# Reading a Minibinder Interface on a tRNA Methyltransferase

The target is tRNA (guanine-N(7)-)-methyltransferase from Verrucomicrobiota, possibly one domain of it, an enzyme that methylates guanine in tRNA. The binder is a 71-residue minibinder. The structures described here are modelled, and every claim about binding comes from a prediction rather than from an experiment at the bench.

Target sequence: MELELGCGDGSFTLEYALAHPDRNIVALERLLGRISKLDRKAHRAGLKNLRLLRAEAAYVLEYLLPSGLLDAIHVYFPDPWPKKRHHKNRLISDKFPPLAEHLLRESGIVYLRTDNTEYFEQMLEVFNAAEGYETAETPESIKRVVTDFEQEFNEQGIPTCYAAFRKTRG

Starting design: MSISTEEIEKAYEAFERLFGVEIGPGPFFDEENDEEFLLILISAAKKKFGVEHIDNLEDLMEVYEEFEEEE

This is the structural model for those sequences.
């Protein structure tokens, strides 16, 4: 099972689920309008391997998921909360790697994308300081699945920052 | 053997009420995906209610009914 945190309107989610019909995907989104749009697209496409959950990501990670369930966690364009006083609201903090490690199977991977270079530096620092991870390369098959948001800023000359971290222990 | 649509939908509705979350309107039911999603419901119930032995949907619904009797 793979988890996407904050699927937005589901541009990545839909294309990824279509490309990998043998993978079960749970996608989290907080906003009803976004999750409803993705649901309609998924029904139209005949998808059977996607389940949508309207919930806070932190709540799901801390309280709802069994240990060792996840093959991968996808975190794409999480809110950067640019004001310093709001950085406590960032999903990718020093608490995130231990939570993700608990939920990942052995050799499971966290995939990250952002356009915010300052937050990207934090993401790298947080995972590099954590035990139980090694840097991994993001596969081209994943990079090739481009979100509508990502395509827009790429067309404006803003590159996407990618990182991947593999769990080294079971 | 298969999980009935009616039974799993009851479990989803109870999960939403007890945990304050919403399972999306739902695409197609697929036995394999719903079985894996059931593991999430079981894990959450074990943690919230302190119940160690929930192995299937039947066990889960018994736990849900026990903790929702005041409705």
């Amino acid at each position: 099972m793979e988890l996407e945190l904050g699927c937005g309107d589901g541009s990545f989610t839909l294309e990824y689920a279509l490309a990998h019909p043998d993978r079960n995907i749970v996608a989290l989104e907080r906003l009803l309008g976004r999750i409803s749009k993705l649901d309609r697209k998924a029904h139209r496409a005949g998808l059977k391997n996607l389940r949508l959950l309207r919930a806070e990501a932190a709540y799901v990670l801390e309280y709802l998921l069994p240990s060792g369930l996840l093959d991968a966690i996808h975190v794409y364009f999480p809110d950067p909360w640019p004001k310093k006083r709001h950085h406590k609201n960032r999903l990718i903090s020093d608490k995130f790697p231990p939570l993700a490690e608990h939920l990942l199977r052995e050799s499971g991977i966290v995939y990250l994308r952002t356009d915010n270079t300052e937050y990207f530096e934090q993401m790298l620092e947080v995972f590099n300081a954590a035990e139980g991870y090694e840097t991994a390369e993001t596969p081209e098959s994943i990079k090739r699945v481009v979100t509508d948001f990502e395509q827009e800023f790429n067309e404006q000359g803003i590159p996407t920052c990618y990182a991947a971290f593999r769990k080294t222990r079971g | 053997m298969s999980i009935s649509t009616e039974e799993i939908e009851k479990a989803y509705e109870a999960f939403e009420r007890l945990f304050g979350v919403e399972i999306g309107p739902g695409p197609f039911f697929d036995e394999e995906n719903d079985e894996e999603f059931l593991l999430i419901l079981i894990s959450a119930a074990k943690k919230k209610f302190g119940v160690e032995h929930i192995d299937n949907l039947e066990d889960l619904m018994e736990v849900y009914e026990e903790f929702e009797e005041e409705e």

## How the starting design sits

The starting design meets the target through helix 1, the loop that follows it, and helix 2. From helix 1, the binder's F15 and F19 lie against the target's L64. In the loop, V21 sits among the target's L53, A55 and Y59, while E22 pairs with the target's R54 through both its backbone and a salt bridge. G24 makes a backbone pairing with the target's L52, and the backbone of G26 hydrogen-bonds to D39 and H43. F28 touches H43, and D30 lies beside K48.

Helix 2 supplies the rest. The binder's D34 forms a salt bridge with the target's R51, E36 hydrogen-bonds to N24, and F37 rests on V26 and R51. Farther along, I40, S43 and A44 cover L65, P66, L69 and L64. The target surface is therefore mixed, with oily patches bordered by basic residues. This design is the first baseline.

## The acidic loop and the start of helix 2

The D30R/F37L variant is disfavored by the calculation, and the baseline stays. In the baseline, the binder's loop residue D30 lies against the target's K48, and F37, on helix 2, covers V26 and R51. The model gives no dependable placement for either replacement, so their new contacts are unknown. Arginine would bring like charge toward K48, a likely handicap, but the two mutations are not separated.

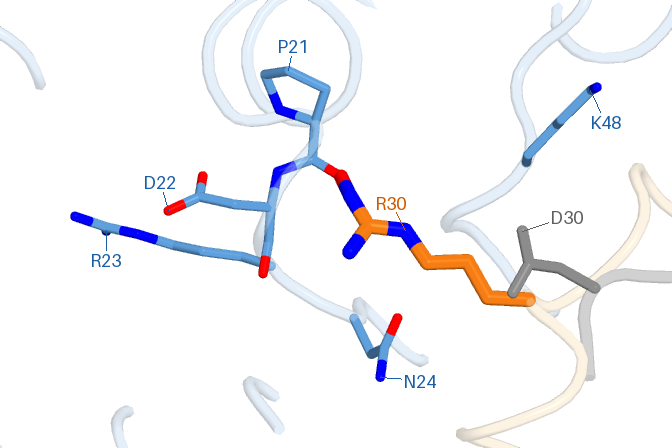
Close-up of D30R, with the old side chain in gray, the new one in orange and target residues, including N24 and K48, in blue. The close-ups each come from a single predicted structure, whose polar contacts are dashed; the text counts only contacts that most of the models share.

The F28Q/H53D variant is predicted to bind more tightly, a plain gain, and becomes the new baseline. F28, in the loop, had rested on the target's H43. Q28 instead lies against G46, and its backbone hydrogen-bonds to R51. H53 sits in a later loop with no steady target contact, and neither does D53. Elsewhere, N33 trades N24 and N49 for K48, and F37 adds M1 and N24. A polar side chain may suit this stretch better than an aromatic one, though the gain belongs to the pair.

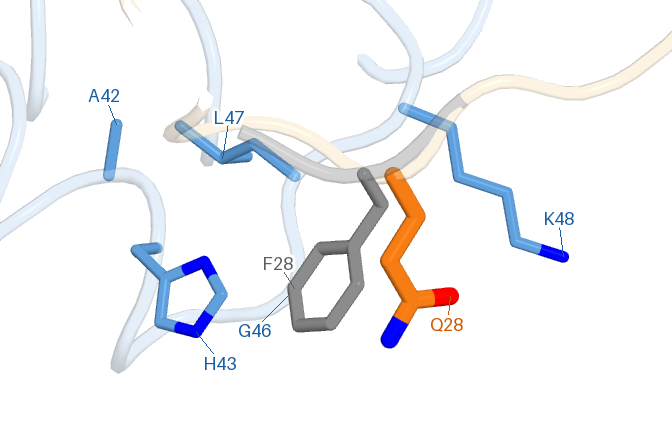
Close-up of F28Q near the target's H43, G46 and K48.

For E22I/F37W, computed binding goes down by a large margin, and the baseline is unchanged. The binder's E22 had paired with the target's R54 by backbone and by charge. F37 had spread over M1, N24, I25, V26, N49, L50 and R51. Neither new side chain is placed reliably. Isoleucine cannot form a salt bridge with R54, which may account for part of the loss. The bulkier tryptophan cannot be judged separately here.

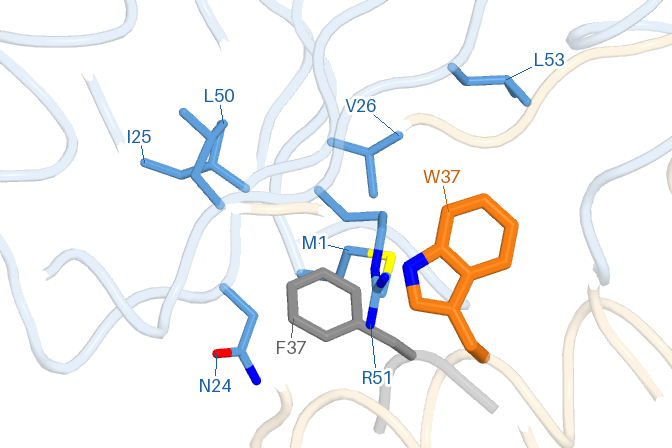
Close-up of F37W among the target's M1, V26, L50 and R51.

## The loop facing the target's strands

The E22Q/G26K variant leaves computed binding about level, so the baseline is kept. Q22 loses the salt bridge but retains the backbone pairing with the target's R54 and adds a side-chain hydrogen bond to it. K26, also in the loop, no longer shows the backbone hydrogen bonds that G26 made to D39 and H43. Glutamine's polarity may partly make up for the missing charge. Since both positions changed, an opposing effect from K26 cannot be excluded.

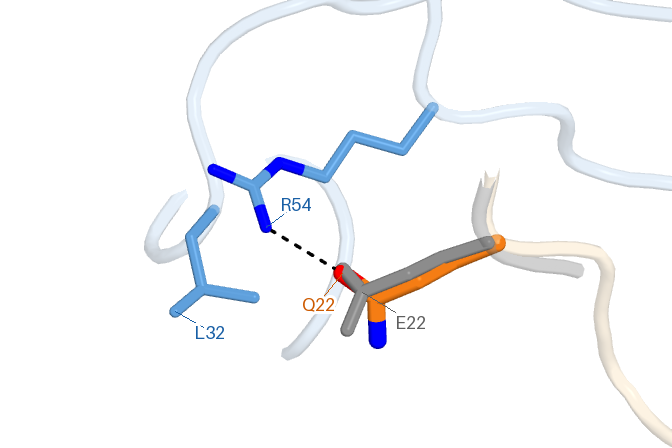
Close-up of E22Q beside the target's L32 and R54.

With V21R alone, the design is predicted to bind far more weakly, and the baseline stands. V21 sits in the loop just before E22, where it had rested against the target's L53 and Y59. The model does not settle on a trustworthy position for R21. A long, charged side chain is probably a poor replacement for a compact, oily one beside leucine and tyrosine.

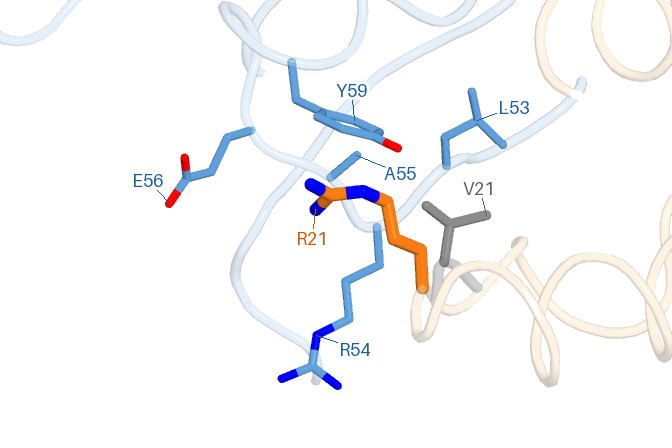
Close-up of V21R near the target's L53, R54 and Y59.

## Along helix 2

E36R, a single mutation, is strongly disfavored by the calculation, and the baseline remains. The binder's E36 had touched the target's M1 and hydrogen-bonded to N24. No reliable contacts can be read for R36. The mutation reverses the charge and lengthens the side chain, either of which could upset the fit at N24.

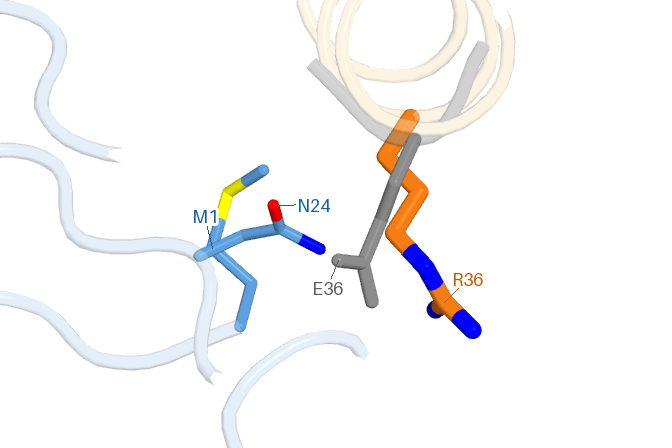
Close-up of E36R beside the target's M1 and N24.

In the F29Q/A44Y variant, computed binding drops sharply, and the baseline holds. F29 is a loop residue that only grazes the target's R51, whereas A44, well along helix 2, lies directly on L64. Neither replacement has a dependable pose. Tyrosine is much larger than alanine and may not fit where A44 met L64, but the share owed to F29Q is unknown.

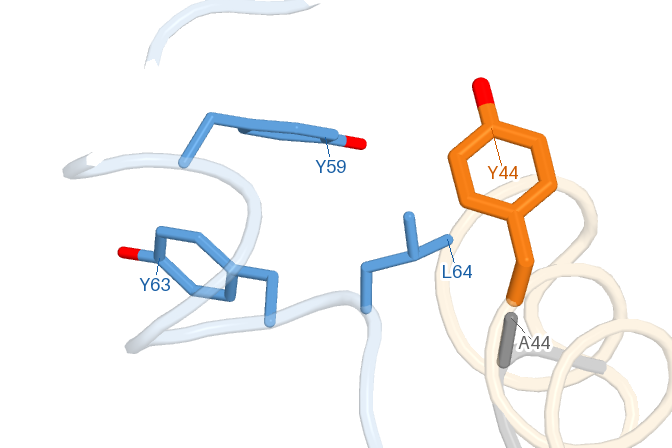
Close-up of A44Y near the target's Y59, Y63 and L64.

D30S/F37P is likewise predicted to bind far more weakly, leaving the baseline in place. D30 had lain beside the target's K48, and F37 had covered the broad patch from M1 to V26 and from N49 to R51. The new contacts cannot be trusted. Proline is generally a poor fit inside a helix and also lacks phenylalanine's aromatic ring, a plausible reason for the drop. The loss of D30's negative charge could contribute too.

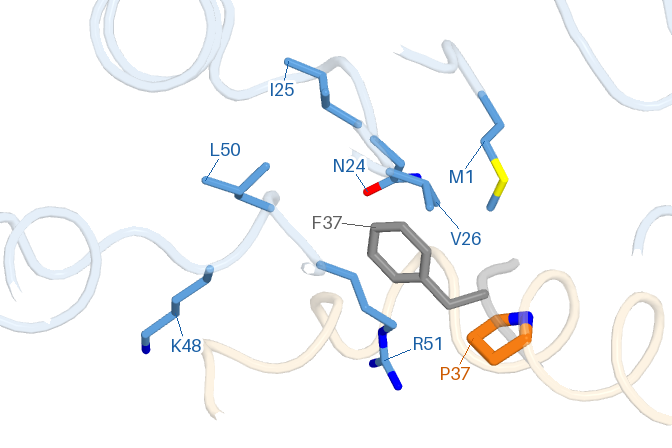
Close-up of F37P among the target's M1, I25, V26 and R51.

The I40E variant is heavily disfavored by the calculation, and the baseline does not move. This is a single mutation on helix 2, at a side chain that had rested on the target's L65 and L69. E40 is not confidently placed. The likely cause is simple: a charged group is a poor partner for two leucines.

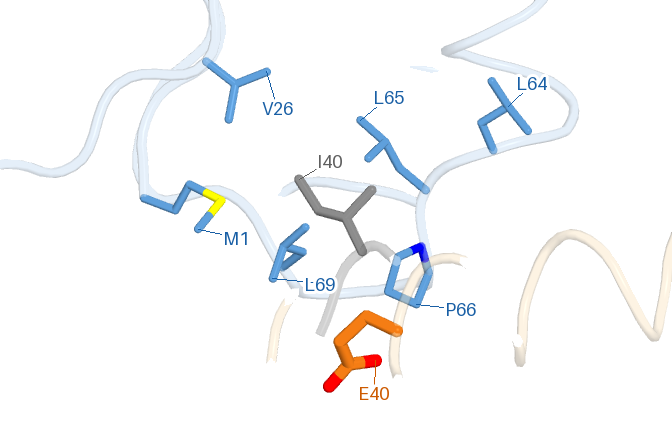
Close-up of I40E near the target's L64, L65 and L69.

## From V21 to G24

I23V/D59K is favored by the calculation, a plain gain, and becomes the new baseline. I23 lies in the loop between E22 and G24, with only slight contact with the target's L52 and L53, and V23 keeps that same light touch. D59, on helix 3, reaches no target residue steadily, and K59 does not either. The contacts do not explain the improvement, and the two mutations cannot be told apart.

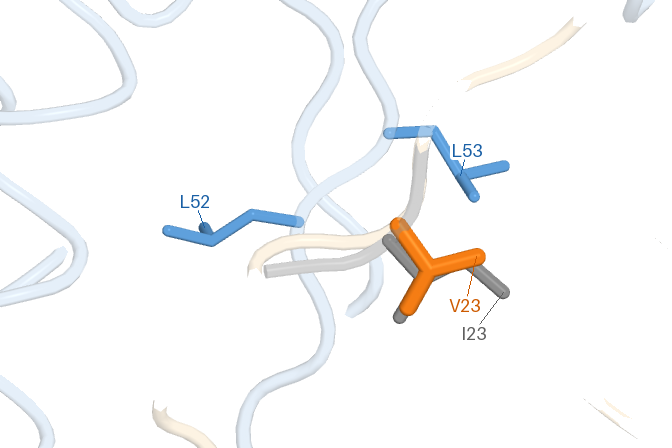
Close-up of I23V beside the target's L52 and L53.

For V21G/E22G, computed binding falls by a large margin, and the baseline is retained. V21 had filled space beside the target's A55 and Y59, and E22 had held R54 through backbone pairing and a salt bridge. The new arrangement is not modelled with confidence. Glycine has no side chain to supply either the oily contact or the charge, which probably matters, though the pair does not show which loss weighs more.

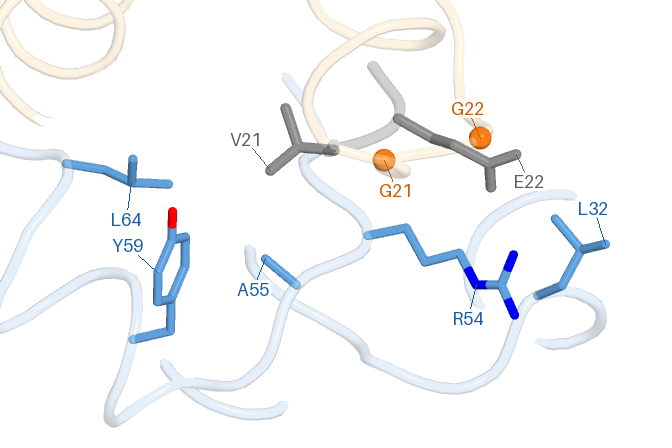
Close-up of V21G and E22G near the target's R54, A55 and Y59.

The G24T variant is predicted to bind much more tightly and becomes the new baseline. This single loop mutation keeps the backbone pairing with the target's L52 and adds contact with I35 and D39, including a hydrogen bond to D39. Nearby, P27 now touches A42 and L52, and Q28 touches K48. Threonine is small and both oily and polar, which plausibly lets it serve I35 and D39 together.

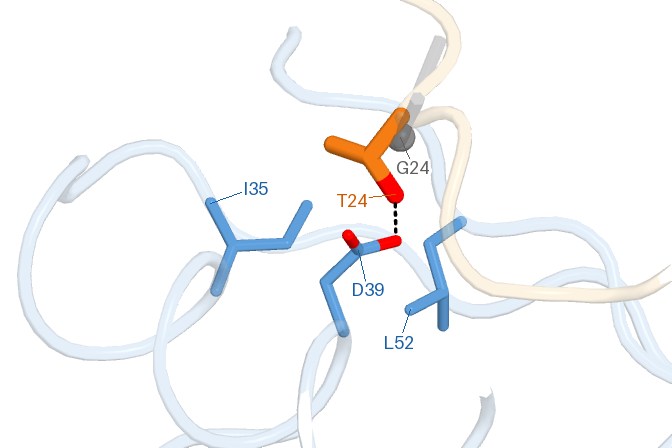
Close-up of G24T among the target's I35, D39 and L52.

With E22I alone, the calculation strongly disfavors the design, and the baseline stays. Here the pose is readable: I22 keeps its backbone pairing and contact with the target's R54, but the salt bridge is gone. D30 gains a salt bridge with K48, and I40 gains L69. Against that, F19 loses its backbone hydrogen bond to Y59, P27 loses L52, and F29 loses R51. An oily side chain likely cannot replace E22's polar hold on R54. Having been tested alone, E22I can carry this large penalty without help from F37W.

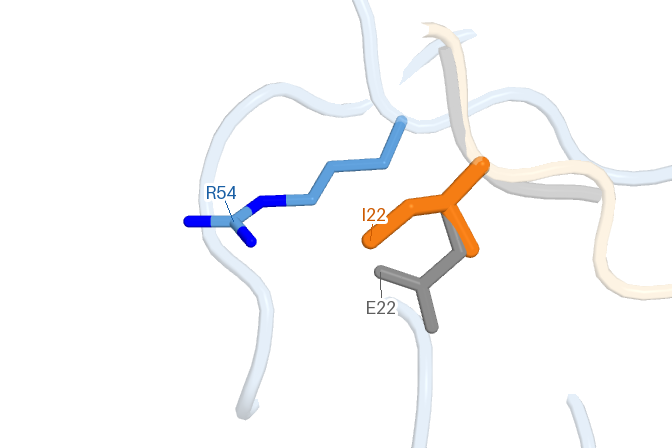
Close-up of E22I beside the target's R54.

## The proline turn and the face of helix 2

P27F/D34N brings a large predicted loss, and the baseline is unchanged. P27, in the loop, had nestled against the target's A42, L50 and L52, while D34, on helix 2, had formed a salt bridge with R51. The replacements have no trustworthy pose. Asparagine is uncharged and cannot keep that salt bridge, and phenylalanine is far bulkier than proline. Either change could be responsible.

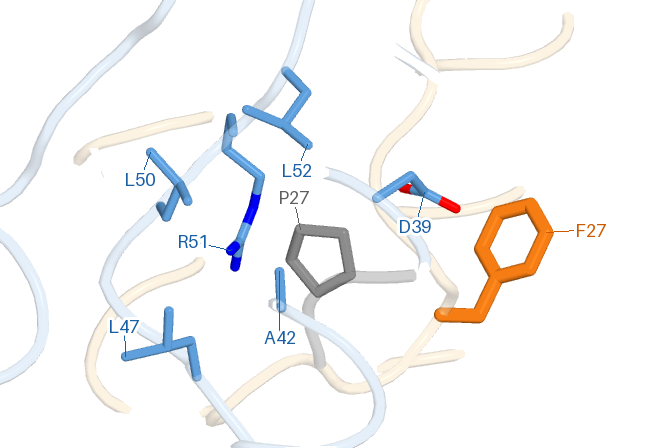
Close-up of P27F, laid onto the earlier design's pose, near the target's A42, L50 and L52.

Computed binding also goes down steeply for G26K/F37V, so the baseline remains. G26 had offered backbone hydrogen bonds to the target's D39 and H43, and F37 had spanned M1, N24, I25, V26, N49, L50 and R51. Neither new residue is placed reliably. Valine is smaller and has no aromatic ring, so it probably covers less of that wide patch. Lysine's part stays open.

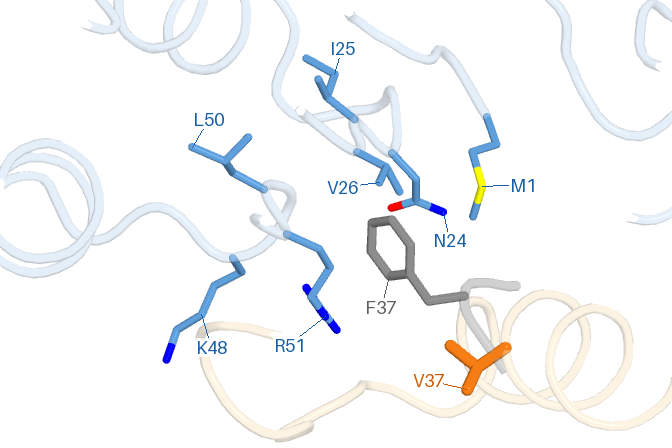
Close-up of F37V among the target's M1, V26, L50 and R51.

The E36D/L39F variant is predicted to bind far more weakly, and the baseline is kept. D36 retains the hydrogen bond to the target's N24 but gives up M1. F39, previously L39 with only a light touch, now rests on P66 and L69, and I40 also reaches L69. Meanwhile, T24 loses I35 and its hydrogen bond to D39, and P27 loses L52. The added oily contacts evidently do not offset the whole change. The lost loop contacts may matter, but neither mutation can be blamed alone.

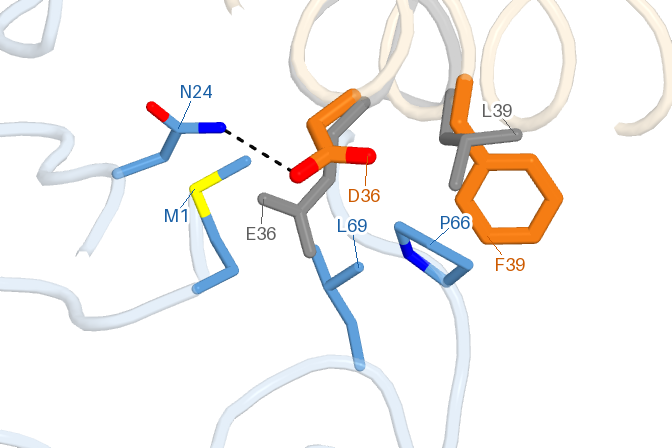
Close-up of E36D and L39F near the target's M1, N24, P66 and L69.

The best design overall is therefore the baseline set by G24T. It carries I23V, G24T, F28Q, H53D and D59K, and is predicted to bind far more tightly than the starting design.

Final design: MSISTEEIEKAYEAFERLFGVEVTPGPQFDEENDEEFLLILISAAKKKFGVEDIDNLEKLMEVYEEFEEEE

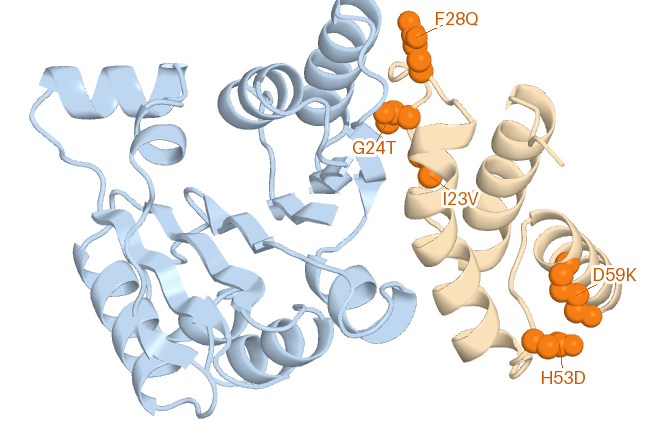
The whole final complex, with the target in pale blue, the binder in pale orange and the side chains that differ from the start as orange spheres.

## What this target wants from a binder

The predictions favor a binder loop that pairs with the target's strands and a helix that covers the neighboring oily patch. At position 24, threonine has the clearest support, since it alone brings a large predicted gain while touching I35 and D39. Position 22 wants a polar side chain facing R54. Glutamate serves well, isoleucine alone is costly, and glutamine holds level only in company with G26K. Position 21 favors compact, oily valine over arginine, while glycine there was tried only with E22G.

On helix 2, position 40 calls for an oily side chain against L65, and glutamate is a poor choice. Position 36 favors glutamate over arginine near M1 and N24, with aspartate unresolved. Phenylalanine at position 37 covers the widest patch. Leucine, tryptophan, proline and valine all appear in weaker variants, but always beside another mutation, so the preference is likely rather than proven.

Acidic residues at positions 30 and 34 suit K48 and R51 on chemical grounds, again without an isolated test. The same caution applies to keeping proline at 27, phenylalanine at 29 and alanine at 44. Glutamine at 28 is promising beside G46 and K48, though it arrived with H53D. The benefit of I23V with D59K remains unexplained, and lysine at 26 has no clear verdict.

The main things to avoid are charge pushed into the leucine-rich patches, an oily side chain in place of the polar partner for R54, and the assumption that more oily contact always helps.